Q: How does a binder cover a site where oily side chains lie right beside charged ones? That is the problem posed here by phosphoglycolate phosphatase from an unclassified Okeania, and the binder is a nanobody.

Target sequence, possibly a single domain: MAKIRLLKISKTENIQPEEIVYIGDEARDISASKKAKVKVIAVTWGFNSREVLSDYQPDALVDKPEELMAVINNF

Starting nanobody: QVQLVESGGGLVQAGGSLRLSCAASGSSSDYLLMGWYRQAPGKQRELVAAILFSGSIWYADSVKGRFTLSRDNAKNTVYLQMNSLKPEDTAVYYCNVLTDRPYWGQGTQVTVSS

Backbone model:
């Protein structure tokens, strides 16, 4: 949780759960997000390796920062 | 909206150093990603380095070990320390900040002479 960032995609002050995307670099971020029923993007250049993160089946796995906005917009 | 103020570019001899800075300000406080792109004449713009809100930093292979990205969270400012500069580092460097949308600086020229 300490390394998870909630990205607000809403254009209003009232944010619905489906408008939230978690972004994290640890396997536990993926597990927690799935329990909360919130979409999660795992980035591979941080704490956990790509292989570890992939095993937890994030909604998206991102290898380069420039891919982030396109992935977020595809949700 | 986010405003970006870039500084630190210039002309330097090969082997030299420069430090770029980019201060972000505005109504948004959720800076997901901050970093630098560069574009050399006739080439596509490429990502050089970026720091995620968590502090994790990504570097292009061509700059690893020579460039260091850092962030001052109190000032929402990122710095790119560029050491051991090579002529192929010559480009316009653009600050990039990602919130719910991307914001771009006006660009600063870095020229490395041999």
């Amino acid at each position: 949780m300490a390394k998870i960032r909630l990205l607000k995609i809403s254009k209003t002050e009232n944010i619905q759960p489906e408008e939230i995307v978690y972004i994290g670099d640890e396997a536990r971020d993926i597990s927690a997000s799935k329990k909360a029923k919130v979409k999660v993007i795992a980035v591979t250049w941080g704490f956990n390796s790509r292989e570890v993160l992939s095993d937890y089946q994030p909604d998206a796995l991102v290898d380069k920062p420039e891919e982030l906005m396109a992935v977020i917009n595809n949700f | 909206q986010v405003q970006l103020v870039e500084s630190g570019g210039g002309l330097v001899q090969a082997g030299g150093s420069l430090r770029l800075s980019c201060a972000a300000s505005g109504s948004s406080s959720d800076y997901l990603l901050m970093g630098w792109y560069r574009q050399a004449p006739g080439k596509q713009r490429e990502l050089v380095a970026a720091i995620l809100f968590s502090g994790s930093i990504w570097y292009a292979d061509s700059v690893k070990g020579r460039f260091t990205l850092s962030r001052d969270n109190a000032k929402n400012t990122v710095y790119l320390q560029m050491n051991s500069l090579k002529p192929e580092d010559t480009a316009v460097y653009y600050c990039n900040v990602l919130t719910d949308r991307p914001y771009w600086g006006q660009g600063t020229q870095v020229t490395v002479s041999s």

A: It has to bury nonpolar surface while leaving the charges with partners or water. Every structure and binding effect here is a computed estimate that only experiment could confirm. Numbering runs sequentially along each chain, not by an antibody scheme.

Q: What touches what at the outset?

A: In the binder's CDR1, D30 forms a salt bridge with target R5, L32 rests on target L7 and I23, and L33 meets target P65, in a helix. Binder A50, W58 and framework L47 also lie against that proline, with W58 reaching target W45 and L47 target E66. In CDR2, F53 covers target K3, I4, R5 and I23, and S56 hydrogen-bonds to target D25. CDR3 sets L98 against target M69. This design is the current lead, and each round's edits are made to whichever binder holds that place.

Q: Does F53I, in CDR2, make a better or a worse binder?

A: Neither; it is predicted to stay comparable, and F53 is kept. Isoleucine only grazes target R5 and L6, giving up the ring's broad coverage, and binder L32 loses target I23. Binder L52, however, settles against target W45 and L68, which may compensate.

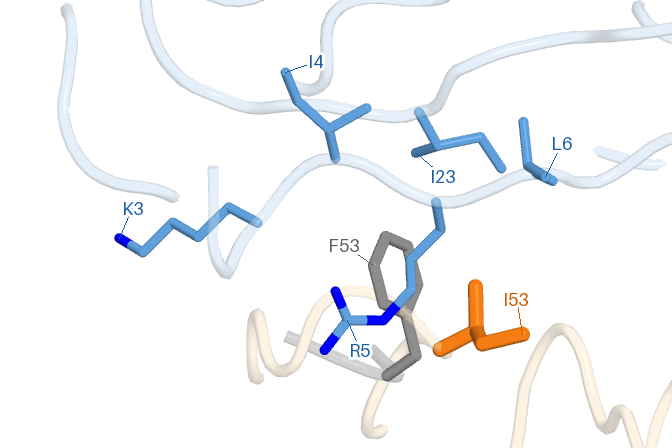
F53I, with the old side chain in gray, the new one in orange, and target K3, I4, R5, L6 and I23 in blue. In every panel, a dashed line is a polar contact in that particular model; a bond that most other predictions lack is treated as absent in the text.

Q: Is L33R, in CDR1, a gain or a loss for binding?

A: A large predicted loss, with no reliable bound arrangement. Leucine offers target P65 a nonpolar partner. Arginine is longer and charged, and probably cannot sit there without crowding or shedding water at a cost.

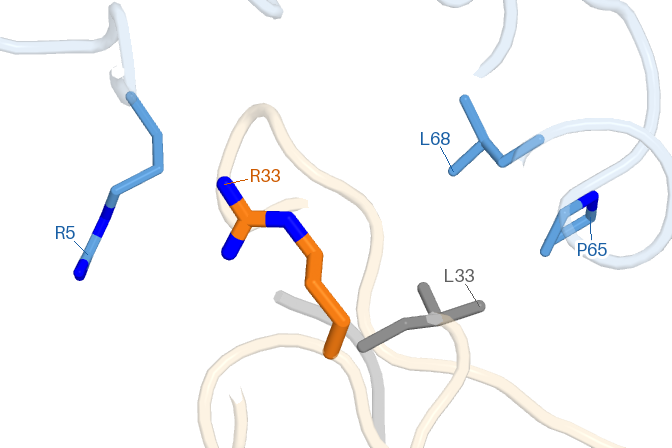
L33R laid onto the earlier design's pose, near target R5, P65 and L68.

Q: Does L32D, next door, lose or gain affinity?

A: It loses a great deal of computed affinity, and the model cannot place it with confidence. Although target R5 is nearby, the leucine's actual partners are target L7 and I23. A carboxylate is presumably a poor substitute against those hydrocarbon side chains.

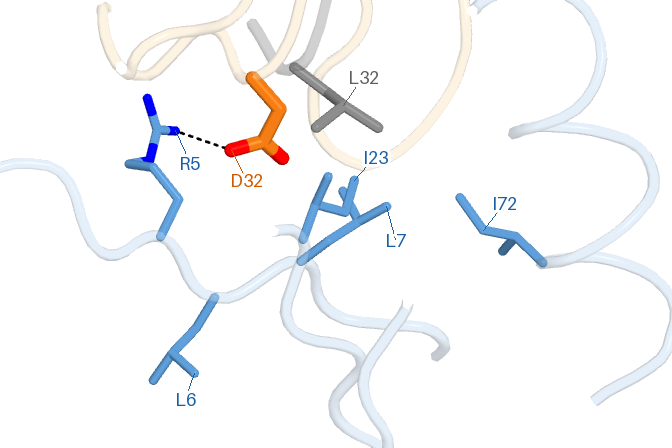
L32D beside target R5, L6, L7, I23 and I72.

Q: Is the binder better or worse with L52Y, in CDR2?

A: Much worse, by prediction. The leucine only brushes target V43 and L68, yet the tyrosine variant has no dependable pose. Light contact need not mean spare room, and the ring may simply not fit.

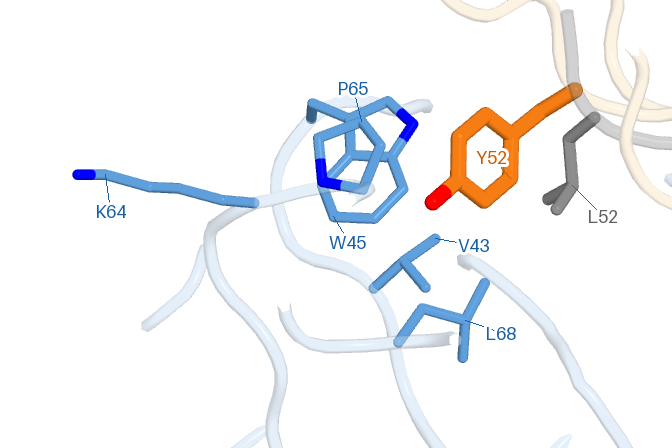
L52Y among target V43, W45, K64, P65 and L68.

Q: Do W58Y and L98A together amount to a gain or a loss?

A: A heavy modelled loss, leaving the binding mode uncertain. Both shrink a contacting side chain: W58 in CDR2 spans target W45 and P65, while L98 in CDR3 covers target M69. Lost nonpolar coverage is a plausible cause, but the two effects cannot be separated.

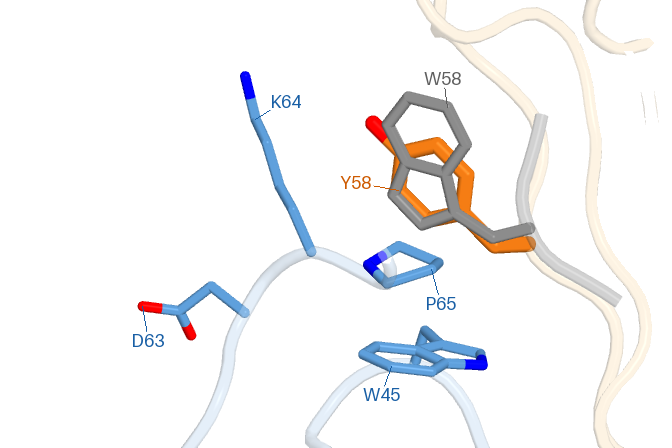
W58Y near target W45, D63, K64 and P65.

Q: Does affinity rise or fall with L33F plus A50L?

A: It is predicted to fall, and no convincing complex emerges. The original residues, in CDR1 and CDR2, both touch target P65. Enlarging them together may overfill the space around the proline, though neither can be blamed individually.

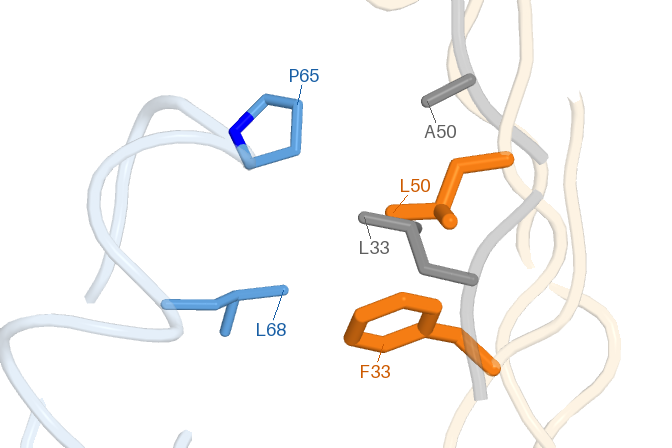
L33F and A50L around target P65 and L68.

Q: Does T99A, in CDR3, improve or worsen the binder?

A: Neither, according to the model, so the current lead stands. Threonine skims target L7 and M69, and alanine only M69. Binder F53 also slips off target I4, at no evident cost.

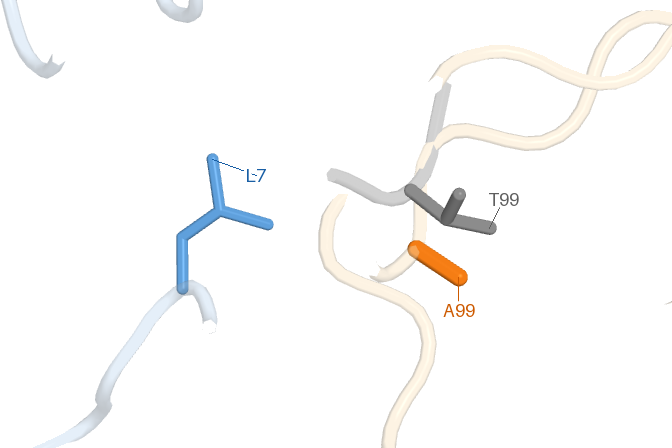
T99A near target L7.

Q: Is a larger residue there, T99L, a gain or a loss?

A: A wash in the predictions. Leucine makes no consistent contact with the target. Extra hydrophobic surface presumably earns little unless it has something to lie against.

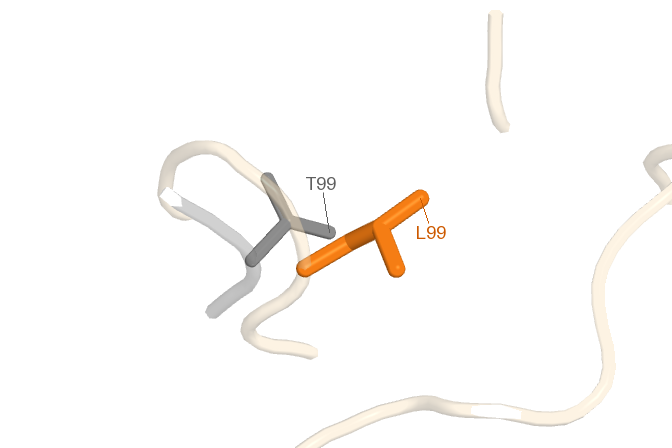
T99L, with no target residue close enough to be drawn.

Q: Does pairing L33F with I57Y lose or gain affinity?

A: It loses expected affinity by a wide margin, with no trustworthy pose. Binder L33 lies on target P65, while I57, in CDR2, just reaches target W45. Both variants containing L33F fare badly, which casts suspicion on a ring beside the proline, but each carries another edit that could be responsible.

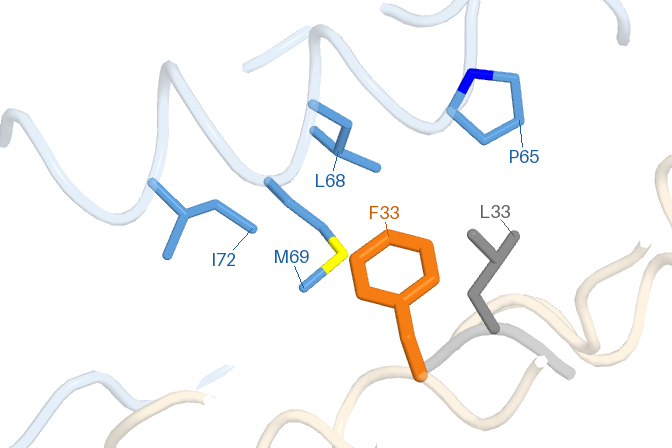
L33F facing target P65, L68, M69 and I72.

Q: Does I57V give a better or a worse binder?

A: A comparable one in the model, so it is not adopted. Valine keeps the same faint touch on target W45, suggesting that isoleucine's extra carbon does little. Binder L52 gains contact with that tryptophan without shifting the outcome.

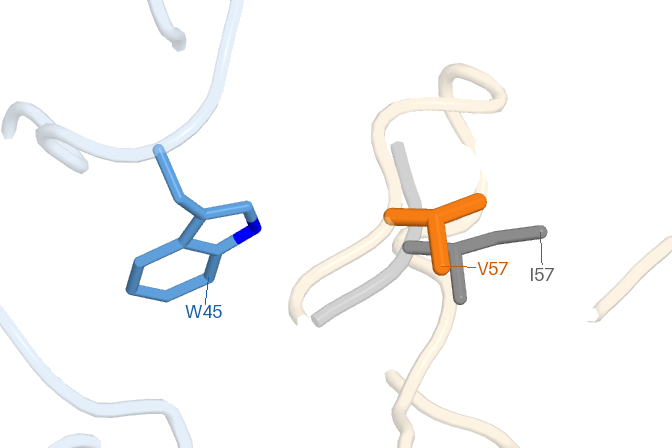
I57V next to target W45.

Q: Is A50W a gain or a loss?

A: A severe computed loss, and the pose becomes unreliable. Alanine's methyl group already reaches target P65, so an indole probably collides with the helix. This fits the result for the pair containing A50L.

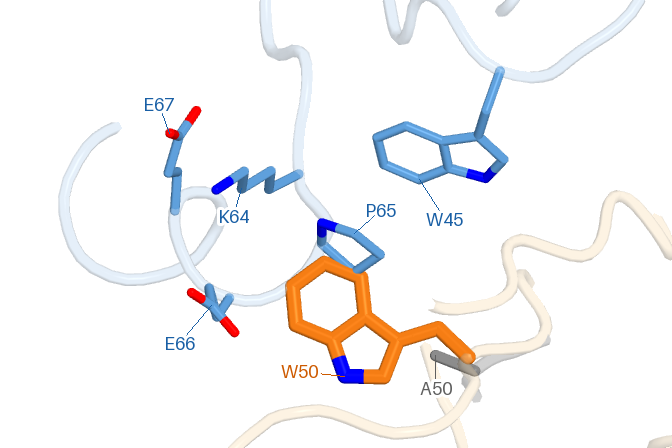
A50W laid onto the earlier design's pose, near target W45, K64, P65, E66 and E67.

Q: Does S54N, in CDR2, lose or gain affinity?

A: It gains predicted affinity and becomes the current lead. Serine hardly reaches target K3 and D25, whereas the longer asparagine hydrogen-bonds to D25. An amide is a natural donor for a carboxylate, and that bond seems to outweigh binder F53 losing target I4.

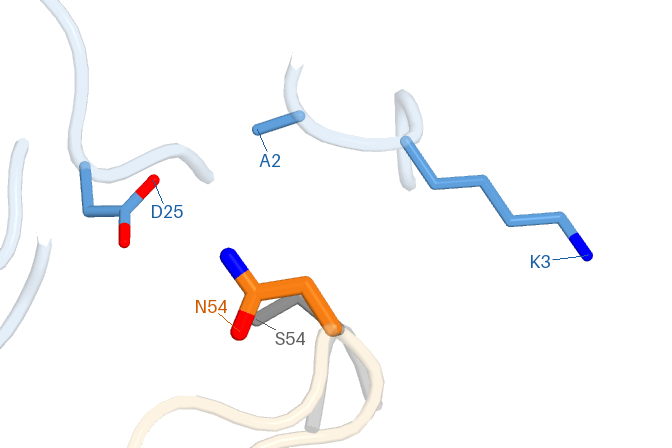
S54N near target A2, K3 and D25.

Q: With N54 in place, is I57L better or worse?

A: Neither; the computed result is similar, and I57 stays. Leucine grazes target W45 just as isoleucine does. Moving the branch point seems to matter little at so marginal a contact.

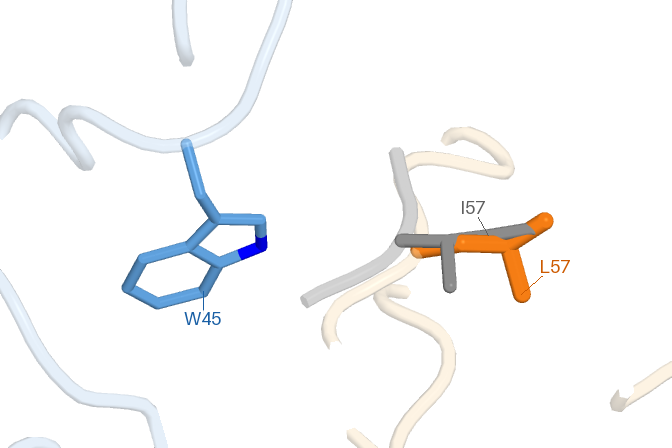
I57L next to target W45.

Q: Is S56L, also in CDR2, a gain or a loss?

A: A predicted gain, carried forward in the current lead. Serine's hydrogen bond to target D25 gives way to leucine lying across target D25, W45 and G46. Binder N54 loses its bond to D25 too, while F53 recovers target I4. Covering the tryptophan and the adjoining glycine is apparently worth more than those bonds, perhaps because exposed hydrogen bonds compete with water.

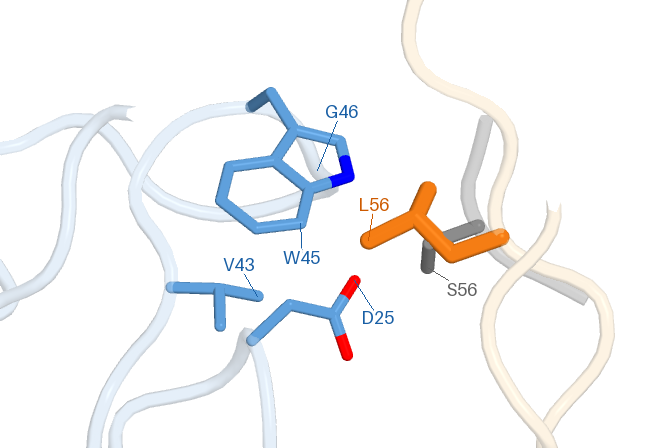
S56L with target D25, V43, W45 and G46.

Q: Does its isomer, through L56I, lose or gain affinity?

A: It loses affinity in the model, so L56 remains. Isoleucine still meets target D25 and W45 but misses G46, and binder L33 loses a contact that the current lead makes with target L68. Branching nearer the backbone probably changes both the side chain's reach and how the binder seats.

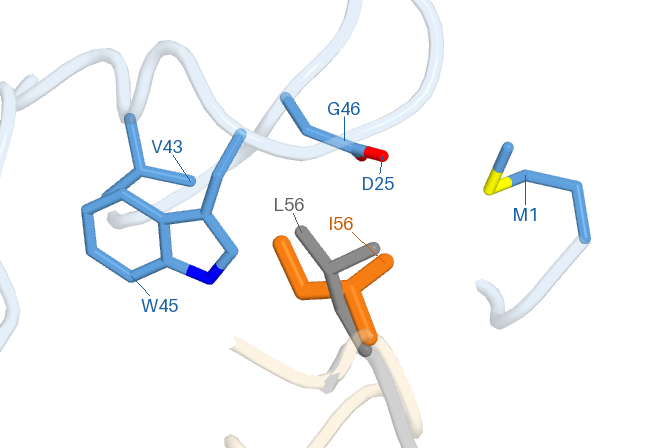
L56I with target M1, D25, V43, W45 and G46.

Q: Back in CDR3, does T99S make a better or a worse binder?

A: Neither, as predicted, and it is set aside. Serine gives up threonine's slight touches on target L7 and M69. Binder L32 picks up target I23 and F53 picks up target R5, but these bring no clear benefit.

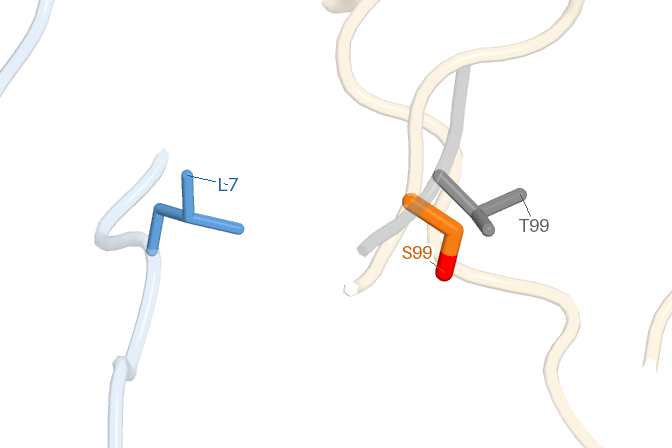
T99S near target L7.

Q: And is T99V a gain or a loss?

A: Seemingly neither in the model, so T99 stays. Valine swaps the hydroxyl for a methyl and only skims target M69, while binder F53 again adds target R5. Small, large, polar and nonpolar residues behave alike here, as befits the edge of an interface.

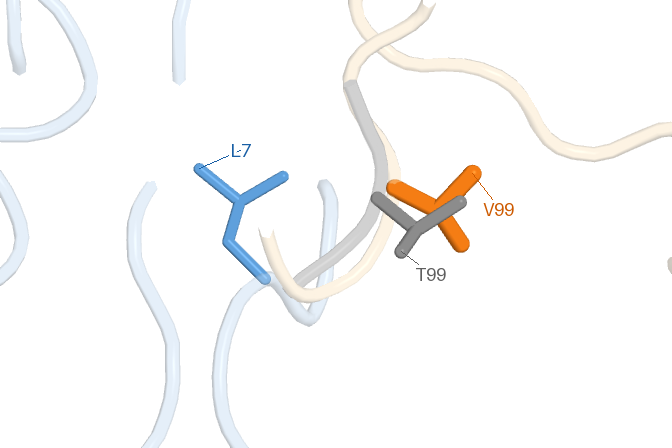
T99V near target L7.

Q: Do N54Y and I57V together lose or gain affinity?

A: They gain computed affinity, and both enter the current lead. Asparagine by now only brushes target A2 and D25. Tyrosine lies against target K3 and G24 and restores a hydrogen bond to D25, offering a broad ring and a donor in one side chain. Binder D30 gains a salt bridge and a backbone hydrogen bond with target R5, which binder L32 now contacts as well. V57 still just grazes target W45. Since I57V alone was neutral, tyrosine is the likelier cause, though that comparison used an earlier design.

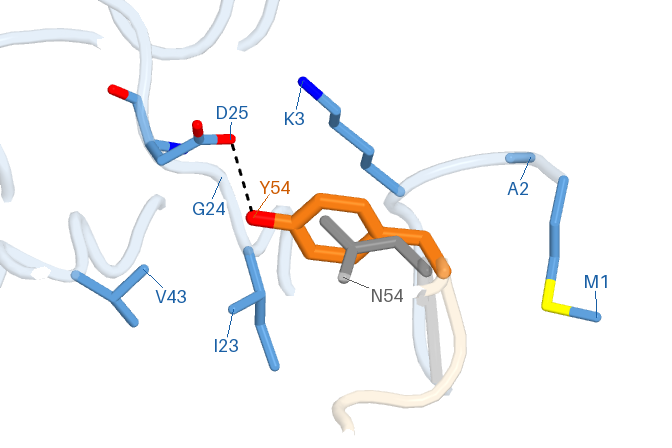
N54Y among target M1, A2, K3, I23, G24, D25 and V43.

Q: Does L32Y with L56I make a better or a worse binder?

A: A far worse one by prediction, with no credible pose, and neither edit is kept. Binder L32 rests on target R5, and L56 on target D25, W45 and G46. L56I was already unfavorable alone. Tyrosine may add crowding near the arginine, but its share is unknown.

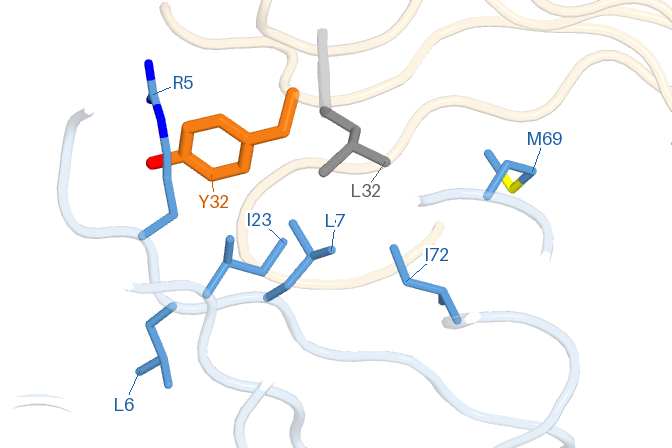
L32Y near target R5, L6, L7, I23, M69 and I72.

Q: Which design comes out best overall?

A: The one carrying S54Y, S56L and I57V, all in CDR2. It is predicted to bind far better than the starting nanobody, with a confidently modelled interface.

Final nanobody: QVQLVESGGGLVQAGGSLRLSCAASGSSSDYLLMGWYRQAPGKQRELVAAILFYGLVWYADSVKGRFTLSRDNAKNTVYLQMNSLKPEDTAVYYCNVLTDRPYWGQGTQVTVSS

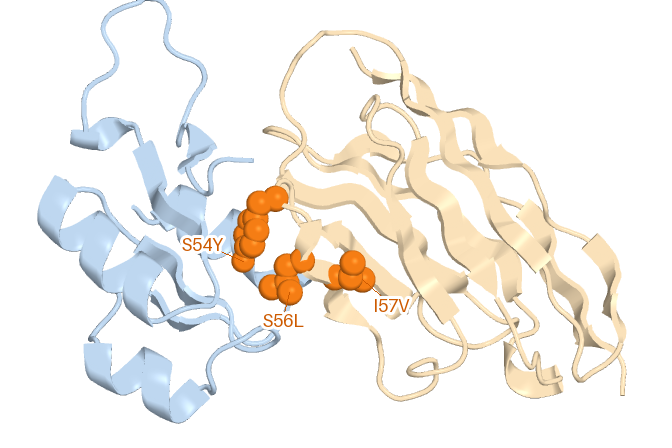
The whole final complex, with the target in pale blue, the binder in pale orange, and side chains that differ from the start as orange spheres.

Q: What, then, does this target want from a binder?

A: Around the target's helical face, the predictions favor a close nonpolar fit. Binder L33, L47, A50 and W58 surround target P65, with L33 also on L68, framework Y37 and L47 against E66, and L98 on M69. Position 50 seems to need a small side chain, and 33 and 52 suit leucine, the latter lying against target V43 and W45.

At the target's loops, they favor side chains that reach and cover: tyrosine at binder 54, to lie on target K3 and G24 and bond to D25, and leucine at 56, to span D25, W45 and G46. Along the strands, binder D30 pairs with target R5, supported by nonpolar L32 and F53, although 53 also accepts isoleucine. Binder position 99 is tolerant, and 57 takes isoleucine, valine or leucine.

The predictions argue against aspartate at binder 32, arginine at 33, large rings at 50 or 52, isoleucine at 56, and shrinking 58 and 98 together. Aromatics at 32, 33 and 57 are suspect, but appear only alongside other edits.